The target is ribosome-binding factor A from Syntrophomonas wolfei subsp. wolfei, a bacterial protein that helps the small ribosomal subunit mature. The site spans a helix near its N terminus, neighboring beta strands and a C-terminal helix. The binder is an 87-residue minibinder with two helices.

Target sequence: MSKRRQERMSVEIMRVLSQIIQEEIKDPRIEFKNLSITRIDLSNDYSHARVNISILGDEIQREEAMKALQKAKGYIRSALAQQLKVRHAPELEFRLDRSIEHGIRISSLLEEIKEEAKGSNE

Starting binder sequence: SKKKKERLKRARKLVKEARENLKEMLKYKREGMKSYREAGSKELEENFKRYMDKHIEEMIDVIKLFFEILGKSEEEFEEFVEKVKSE

All structures and binding effects described here are computed, and none has been measured. Each design makes one substitution in the current lead, the best binder so far, and is compared with it.

The first design puts leucine in place of Arg10, a residue in binder helix 1 that lies against the target's Leu109 and forms a salt bridge with Glu112. Predicted affinity decreases sharply. The variant cannot be placed reliably on the target, so its contacts are unknown. Leucine is nonpolar and cannot form a salt bridge, which suggests that arginine's charge or reach matters.

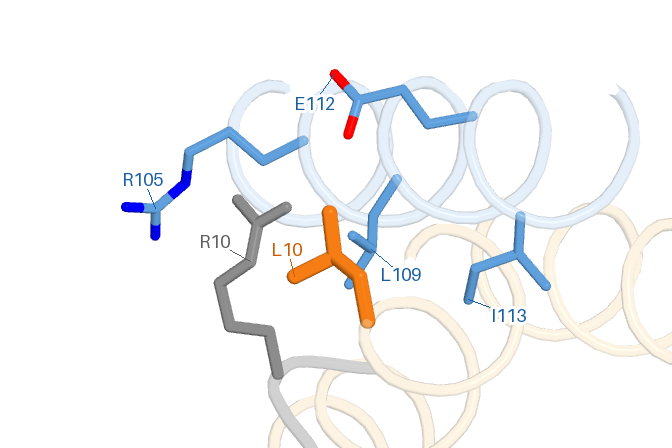
Leucine (orange) in place of Arg10 (gray), laid onto the starting pose, with target Arg105, Leu109, Glu112 and Ile113 in blue. Each close-up shows one of several predicted models, with close polar atoms joined by dashes; the text goes by what most predictions agree on, which may be fewer bonds.

Glutamate in place of Arg10 reverses the charge facing the target's Glu112. This is predicted to weaken binding greatly, and the starting binder remains the current lead. Again no dependable pose emerges. Repulsion may contribute, but loss of the long, positive side chain would account for both results.

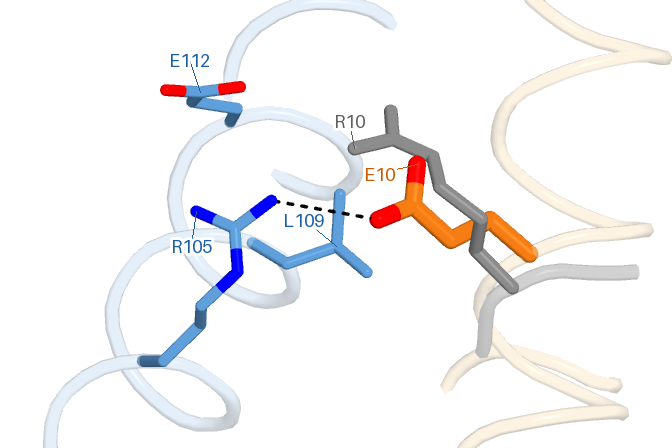
Glutamate in place of Arg10, with target Arg105, Leu109 and Glu112.

Further along helix 1, the next design has asparagine in place of Tyr28. The tyrosine rests on the target's Val11, Met14 and Arg39 and hydrogen-bonds to Ser10 and the backbone of Ile40. Predicted affinity increases greatly, and this design becomes the current lead. The binder shifts, and Asn28 hydrogen-bonds to target Ser99. Binder Lys4 now reaches Glu122, while binder Arg7 exchanges its salt bridge to Glu116 for contacts with Ala117 and Ser120. Binder Arg10 leaves Leu109 and Glu112. The bulky ring, for all its contacts, may have held the binder in a less favorable orientation.

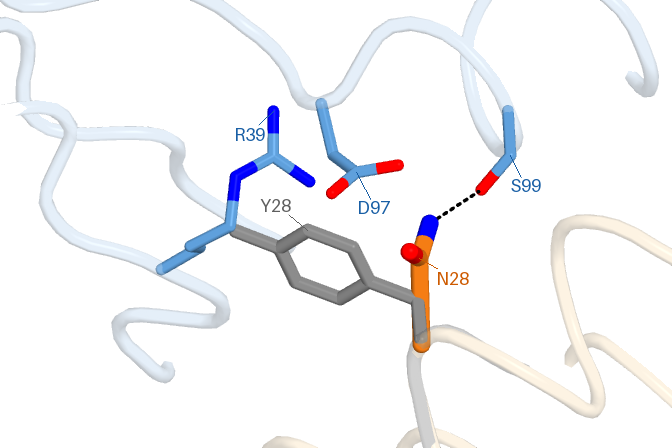
Asparagine in place of Tyr28, with the old binder laid onto the new pose near target Arg39, Asp97 and Ser99.

With Asn28 retained, helix 2 receives isoleucine in place of Tyr51. This tyrosine covers target residues Lys33 through Ser36 and Leu56, and hydrogen-bonds to the backbone of Phe32, Lys33 and Asn34. The substitution is predicted to strengthen binding and is carried forward. Ile51 gives up the hydrogen bonds but still touches Asn34, Leu35, Ser36 and Leu56. The binder's Met25 and Glu38 gain contacts with target Ile100 and Val11, respectively, and binder Asn47 bonds to the Phe32 backbone. A smaller side chain probably lets the surrounding interface settle closer.

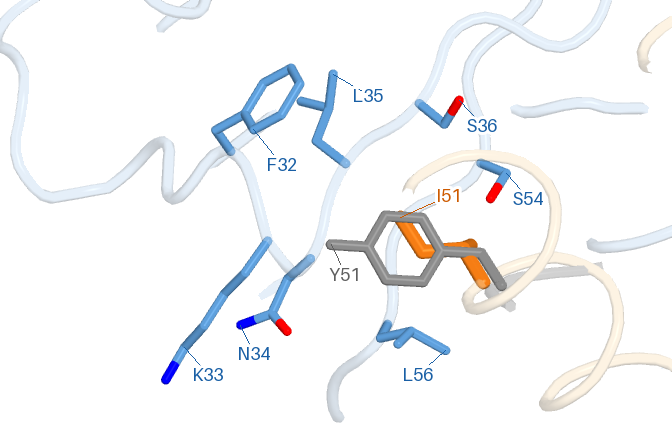
Isoleucine in place of Tyr51, with target Phe32 through Ser36, Ser54 and Leu56.

The current lead now carries Asn28 and Ile51. Histidine in place of Lys4 alters a residue that lies against the target's terminal Glu122 and shares a backbone hydrogen bond with it. Predicted affinity is essentially unchanged, so Lys4 stays. His4 keeps the contact without the bond, and binder Tyr36 gains a hydrogen bond to target Ser36, perhaps offsetting the loss.

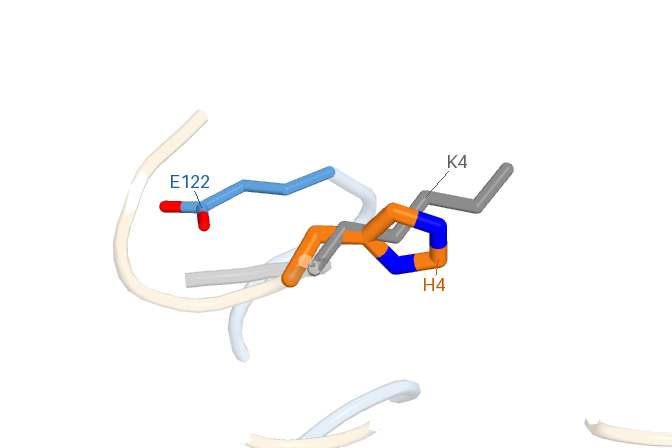
Histidine in place of Lys4, with target Glu122.

Lysine in place of Glu38 reverses a helix 1 charge that sits against the target's Val11. The change is computed to be neutral and is not kept. Lys38 only grazes the valine, suggesting that neither this contact nor the sign of the charge counts for much.

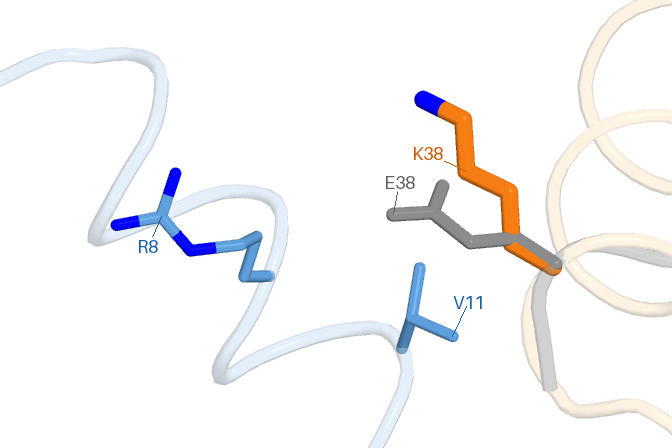
Lysine in place of Glu38, with target Arg8 and Val11.

In helix 2, aspartate in place of Glu43 shortens a side chain that hydrogen-bonds to the target's Gln22. It is expected neither to help nor to hurt, and the current lead stands. Asp43 finds no lasting partner, and binder Lys4 loses its backbone bond, while binder Tyr36 bonds to target Ser36. The Gln22 bond seems dispensable, perhaps because water can satisfy the same polar groups.

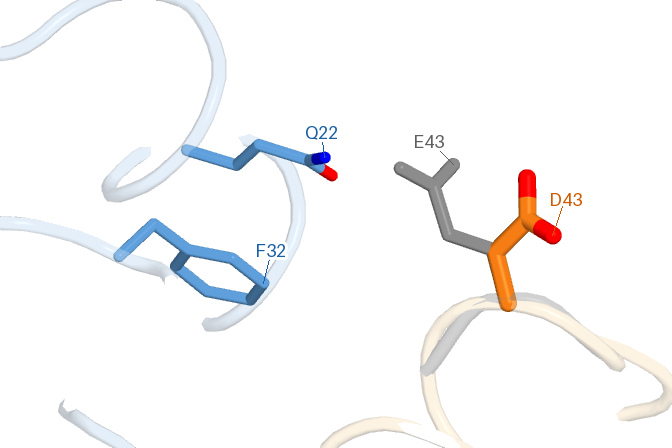
Aspartate in place of Glu43, with target Gln22 and Phe32.

The next design has serine in place of Met52, whose nonpolar side chain extends from helix 2 to the target's Ile100. The two designs are comparable by the score, and methionine stays. Ser52 makes no persistent contact. The binder also loses the Lys4 backbone bond and the contacts of Glu24 and Met25 with target Ser99 and Ile100. The contacts do not explain why these losses cost so little.

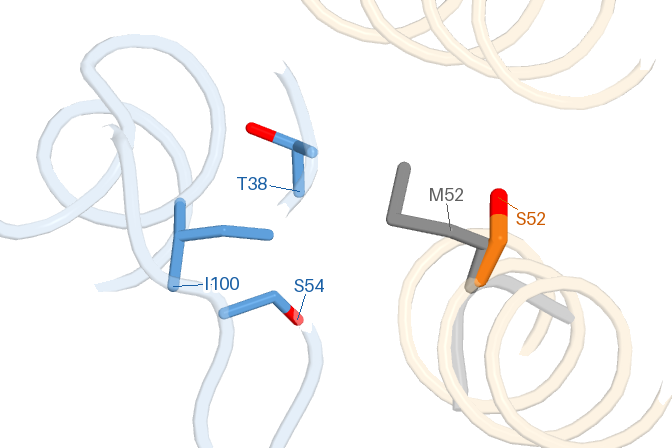
Serine in place of Met52, with target Thr38, Ser54 and Ile100.

Tryptophan in place of Ile51 brings a double ring to the position facing the target's Asn34, Leu35, Ser36 and Leu56. This is computed to be strongly unfavorable, and Ile51 is retained. Trp51 touches target Lys33, Asn34 and Leu56 but not Leu35 or Ser36. Binder Asn47 loses both its packing and its hydrogen bond with target Phe32, and binder Lys4 loses its backbone bond. As with tyrosine, a large ring seems to keep neighboring residues from seating well.

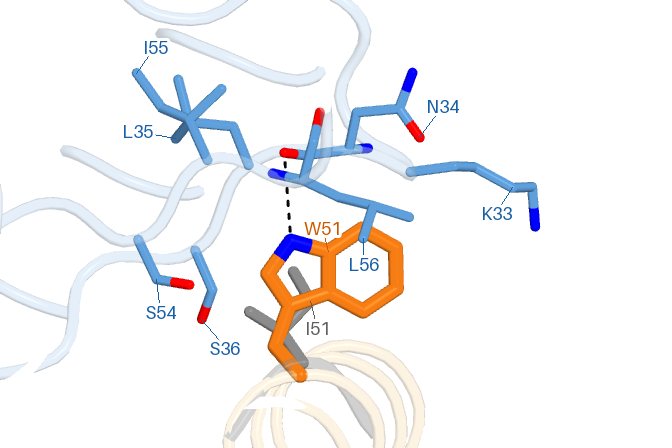
Tryptophan in place of Ile51, with target Lys33 through Ser36 and Ser54 through Leu56.

Serine in place of Leu14 puts a small polar group where helix 1 meets the target's Leu109. Predicted binding holds about level, and the current lead is kept. Ser14 only brushes target Ile106 and Leu109, and the binder's Lys4 backbone bond disappears. Binder Asn21 comes to rest on Ile106, which may compensate.

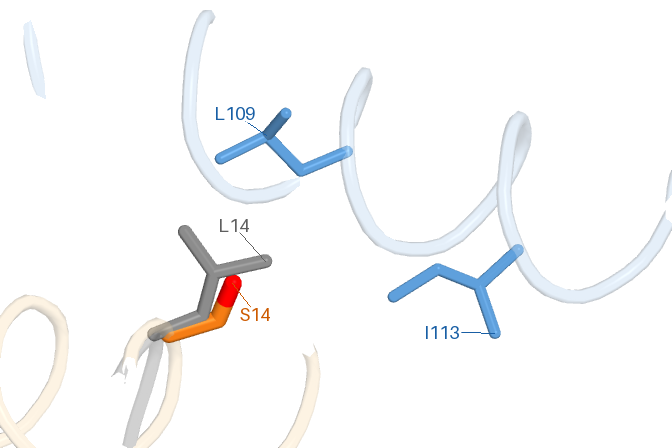
Serine in place of Leu14, with target Leu109 and Ile113.

Glycine in place of Ile51 removes the side chain lying on the target's Asn34 through Ser36 and Leu56. Predicted affinity hardly moves, so isoleucine stays. Gly51 makes only faint contact with Leu56, and binder Met25 parts from target Ile100. Since glycine roughly matches isoleucine, while tyrosine and tryptophan are inferior by the score, avoiding a bulky ring appears to matter more than isoleucine's own packing.

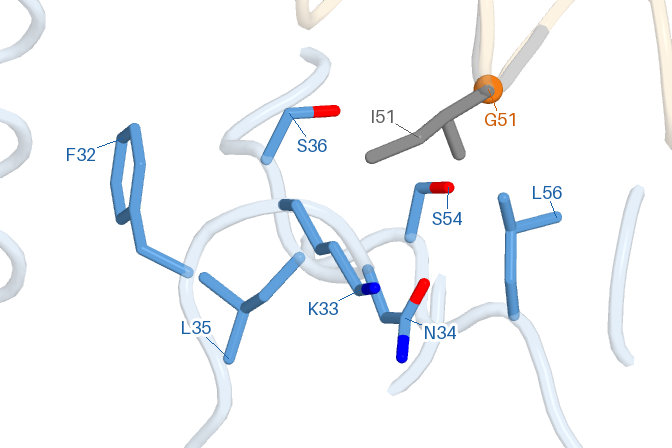
Glycine in place of Ile51, with target Phe32 through Ser36, Ser54 and Leu56.

Isoleucine in place of Val62 adds one carbon where helix 2 touches the target's Ser107 and Leu110. No clear change in binding is predicted, and valine is retained. Ile62 meets Ser107 but no longer Leu110, so the extra carbon apparently buries no useful surface.

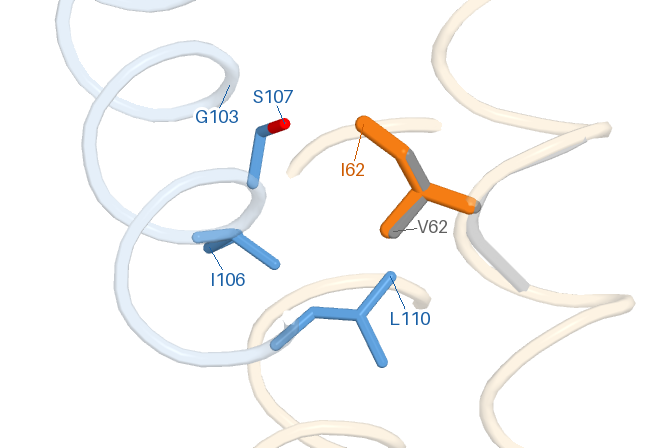
Isoleucine in place of Val62, with target Gly103, Ile106, Ser107 and Leu110.

Another design has lysine in place of Ala39, a helix 1 residue next to the target's Arg15. The computed effect is negligible, leaving the current lead as it is. Lys39 lies against target Val11 instead, which also gains binder Ser35 as a neighbor and loses binder Glu38. The flexible lysine may simply turn away from arginine's like charge.

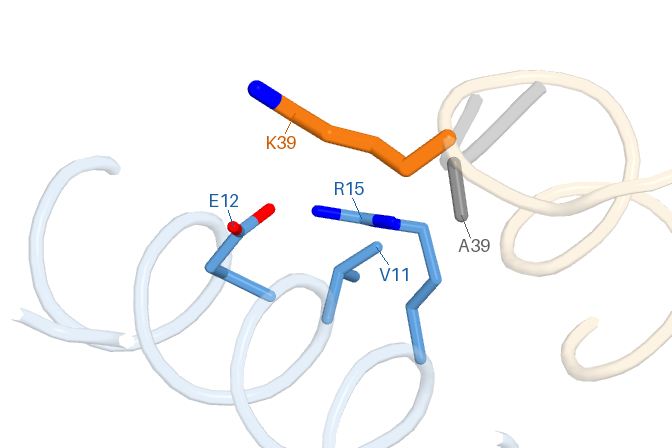
Lysine in place of Ala39, with target Val11, Glu12 and Arg15.

Serine in place of Phe48 removes a helix 2 ring that rests on Thr38 in a target strand. The design is neither superior nor inferior by the score and is not adopted. Ser48 scarcely reaches target Ser36. Binder Asn28 gains a hydrogen bond to target Asp97, while the binder's Lys4 backbone bond and Glu38 contact are lost. The new bond may compensate, or the ring may contribute little.

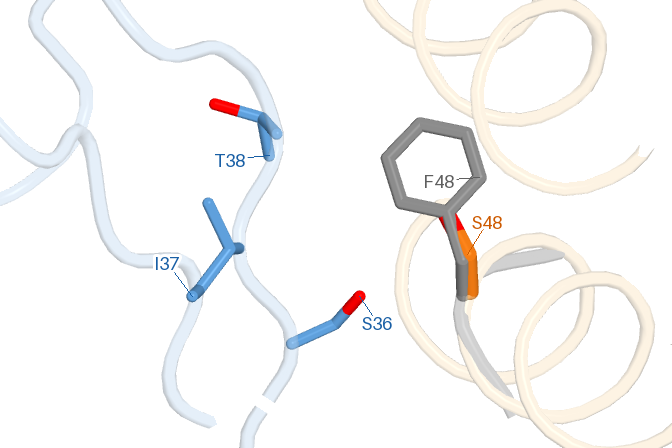
Serine in place of Phe48, with target Ser36, Ile37 and Thr38.

Leucine in place of Met25 sets a branched side chain where helix 1 meets the target's Ser99 and Ile100. Predicted affinity stays about the same, and Met25 remains. Leu25 keeps only Ser99. Binder Asn21 moves its packing from Ser99 to target Ile106, and the binder's Glu17 and Met59 reach Ile106 and Gly103, respectively. Binder Lys4 loses its backbone bond. Packing seems to be redistributed without net gain.

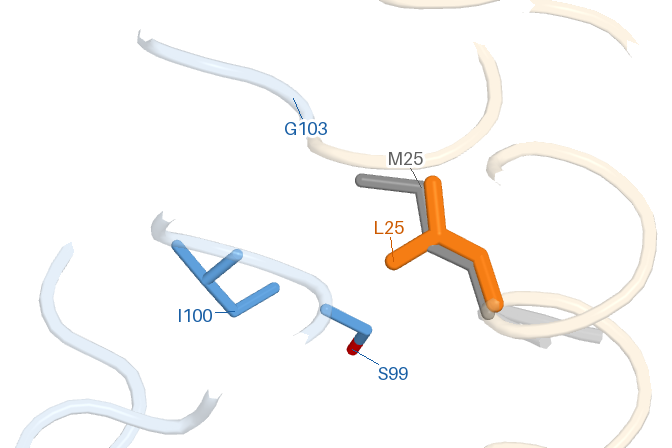
Leucine in place of Met25, with target Ser99, Ile100 and Gly103.

Arginine in place of Lys4 preserves the positive charge of the residue that touches and bonds to the target's Glu122. This is expected to make little difference and is not carried forward. Arg4 only skims Glu122, and binder Glu38 leaves target Val11. Together with the histidine result, this suggests that the target's tip contributes little.

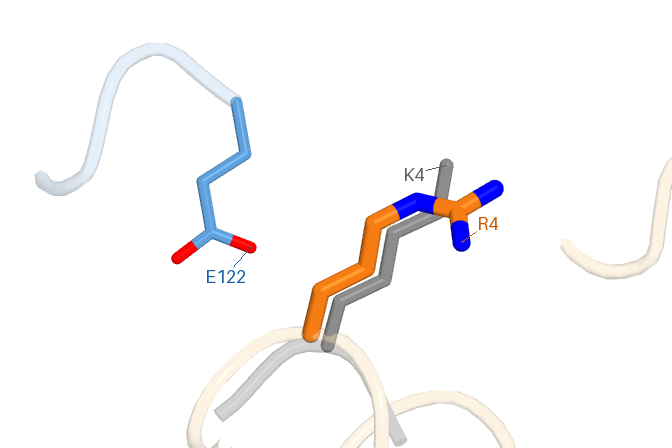
Arginine in place of Lys4, with target Glu122.

Leucine in place of Glu38 offers a nonpolar side chain where glutamate touches the target's Val11. Predicted binding is much the same, and glutamate stays. Leu38 makes only glancing contact with Val11, while binder Tyr36 hydrogen-bonds to target Ser36. Acidic, basic and nonpolar residues fare alike here, as might be expected at an interface edge.

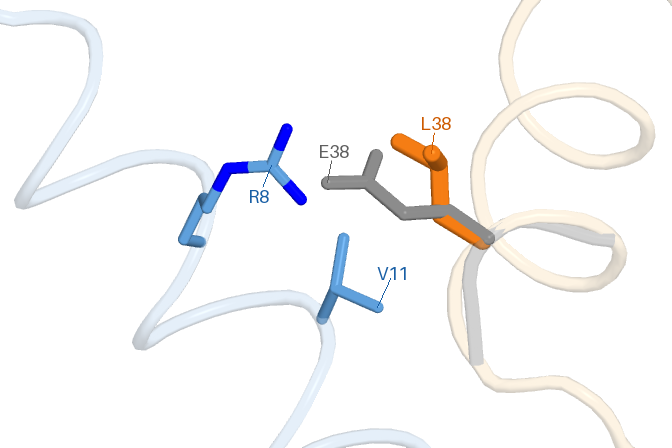
Leucine in place of Glu38, with target Arg8 and Val11.

The best design overall carries asparagine in place of Tyr28 and isoleucine in place of Tyr51. It is far superior to the starting binder by the score, and its interface is modelled with confidence.

Final binder sequence: SKKKKERLKRARKLVKEARENLKEMLKNKREGMKSYREAGSKELEENFKRIMDKHIEEMIDVIKLFFEILGKSEEEFEEFVEKVKSE

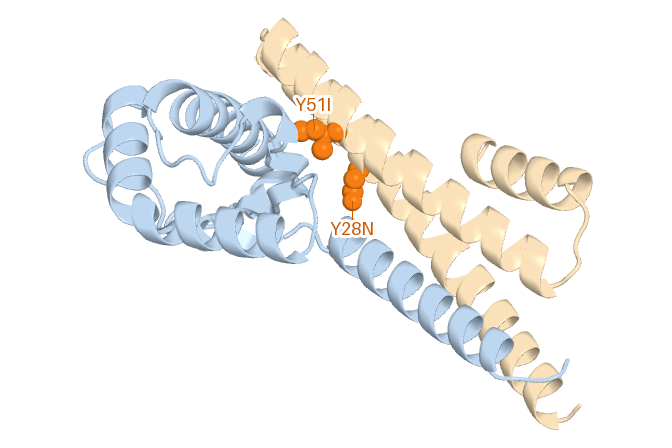
The whole final complex, with the target pale blue, the binder pale orange, and the binder's Asn28 and Ile51 side chains as orange spheres.

The predictions favor a binder that follows the target's C-terminal helix while sitting close to its strands, and three binder positions stand out. Position 28 favors the small, polar asparagine, bonded to target Ser99, over tyrosine. Position 51 favors a compact residue: isoleucine and glycine both serve, whereas tyrosine and especially tryptophan are best avoided. Position 10 favors arginine over leucine or glutamate, although that comparison comes from the starting pose. In the final pose, Arg10 again pairs a nonpolar contact with a salt bridge, now to target Ile113 and Glu116.

Around these positions, the binder's nonpolar Ala18, Met59, Leu65 and Phe66 cover target Ile106 and Leu110. Its Tyr36, Asn47 and Arg50 hydrogen-bond to the target backbone between Phe32 and Ile37, and its His55 bonds to target Ser54. These binder residues are never varied, so their value is inferred from the model alone. Binder positions 4, 14, 25, 38, 39, 43, 48, 52 and 62 each tolerate the substitutions tried, without predicted gain. For this target, the predictions favor side chains that let the whole binder seat well, even when a larger residue would make more contacts of its own.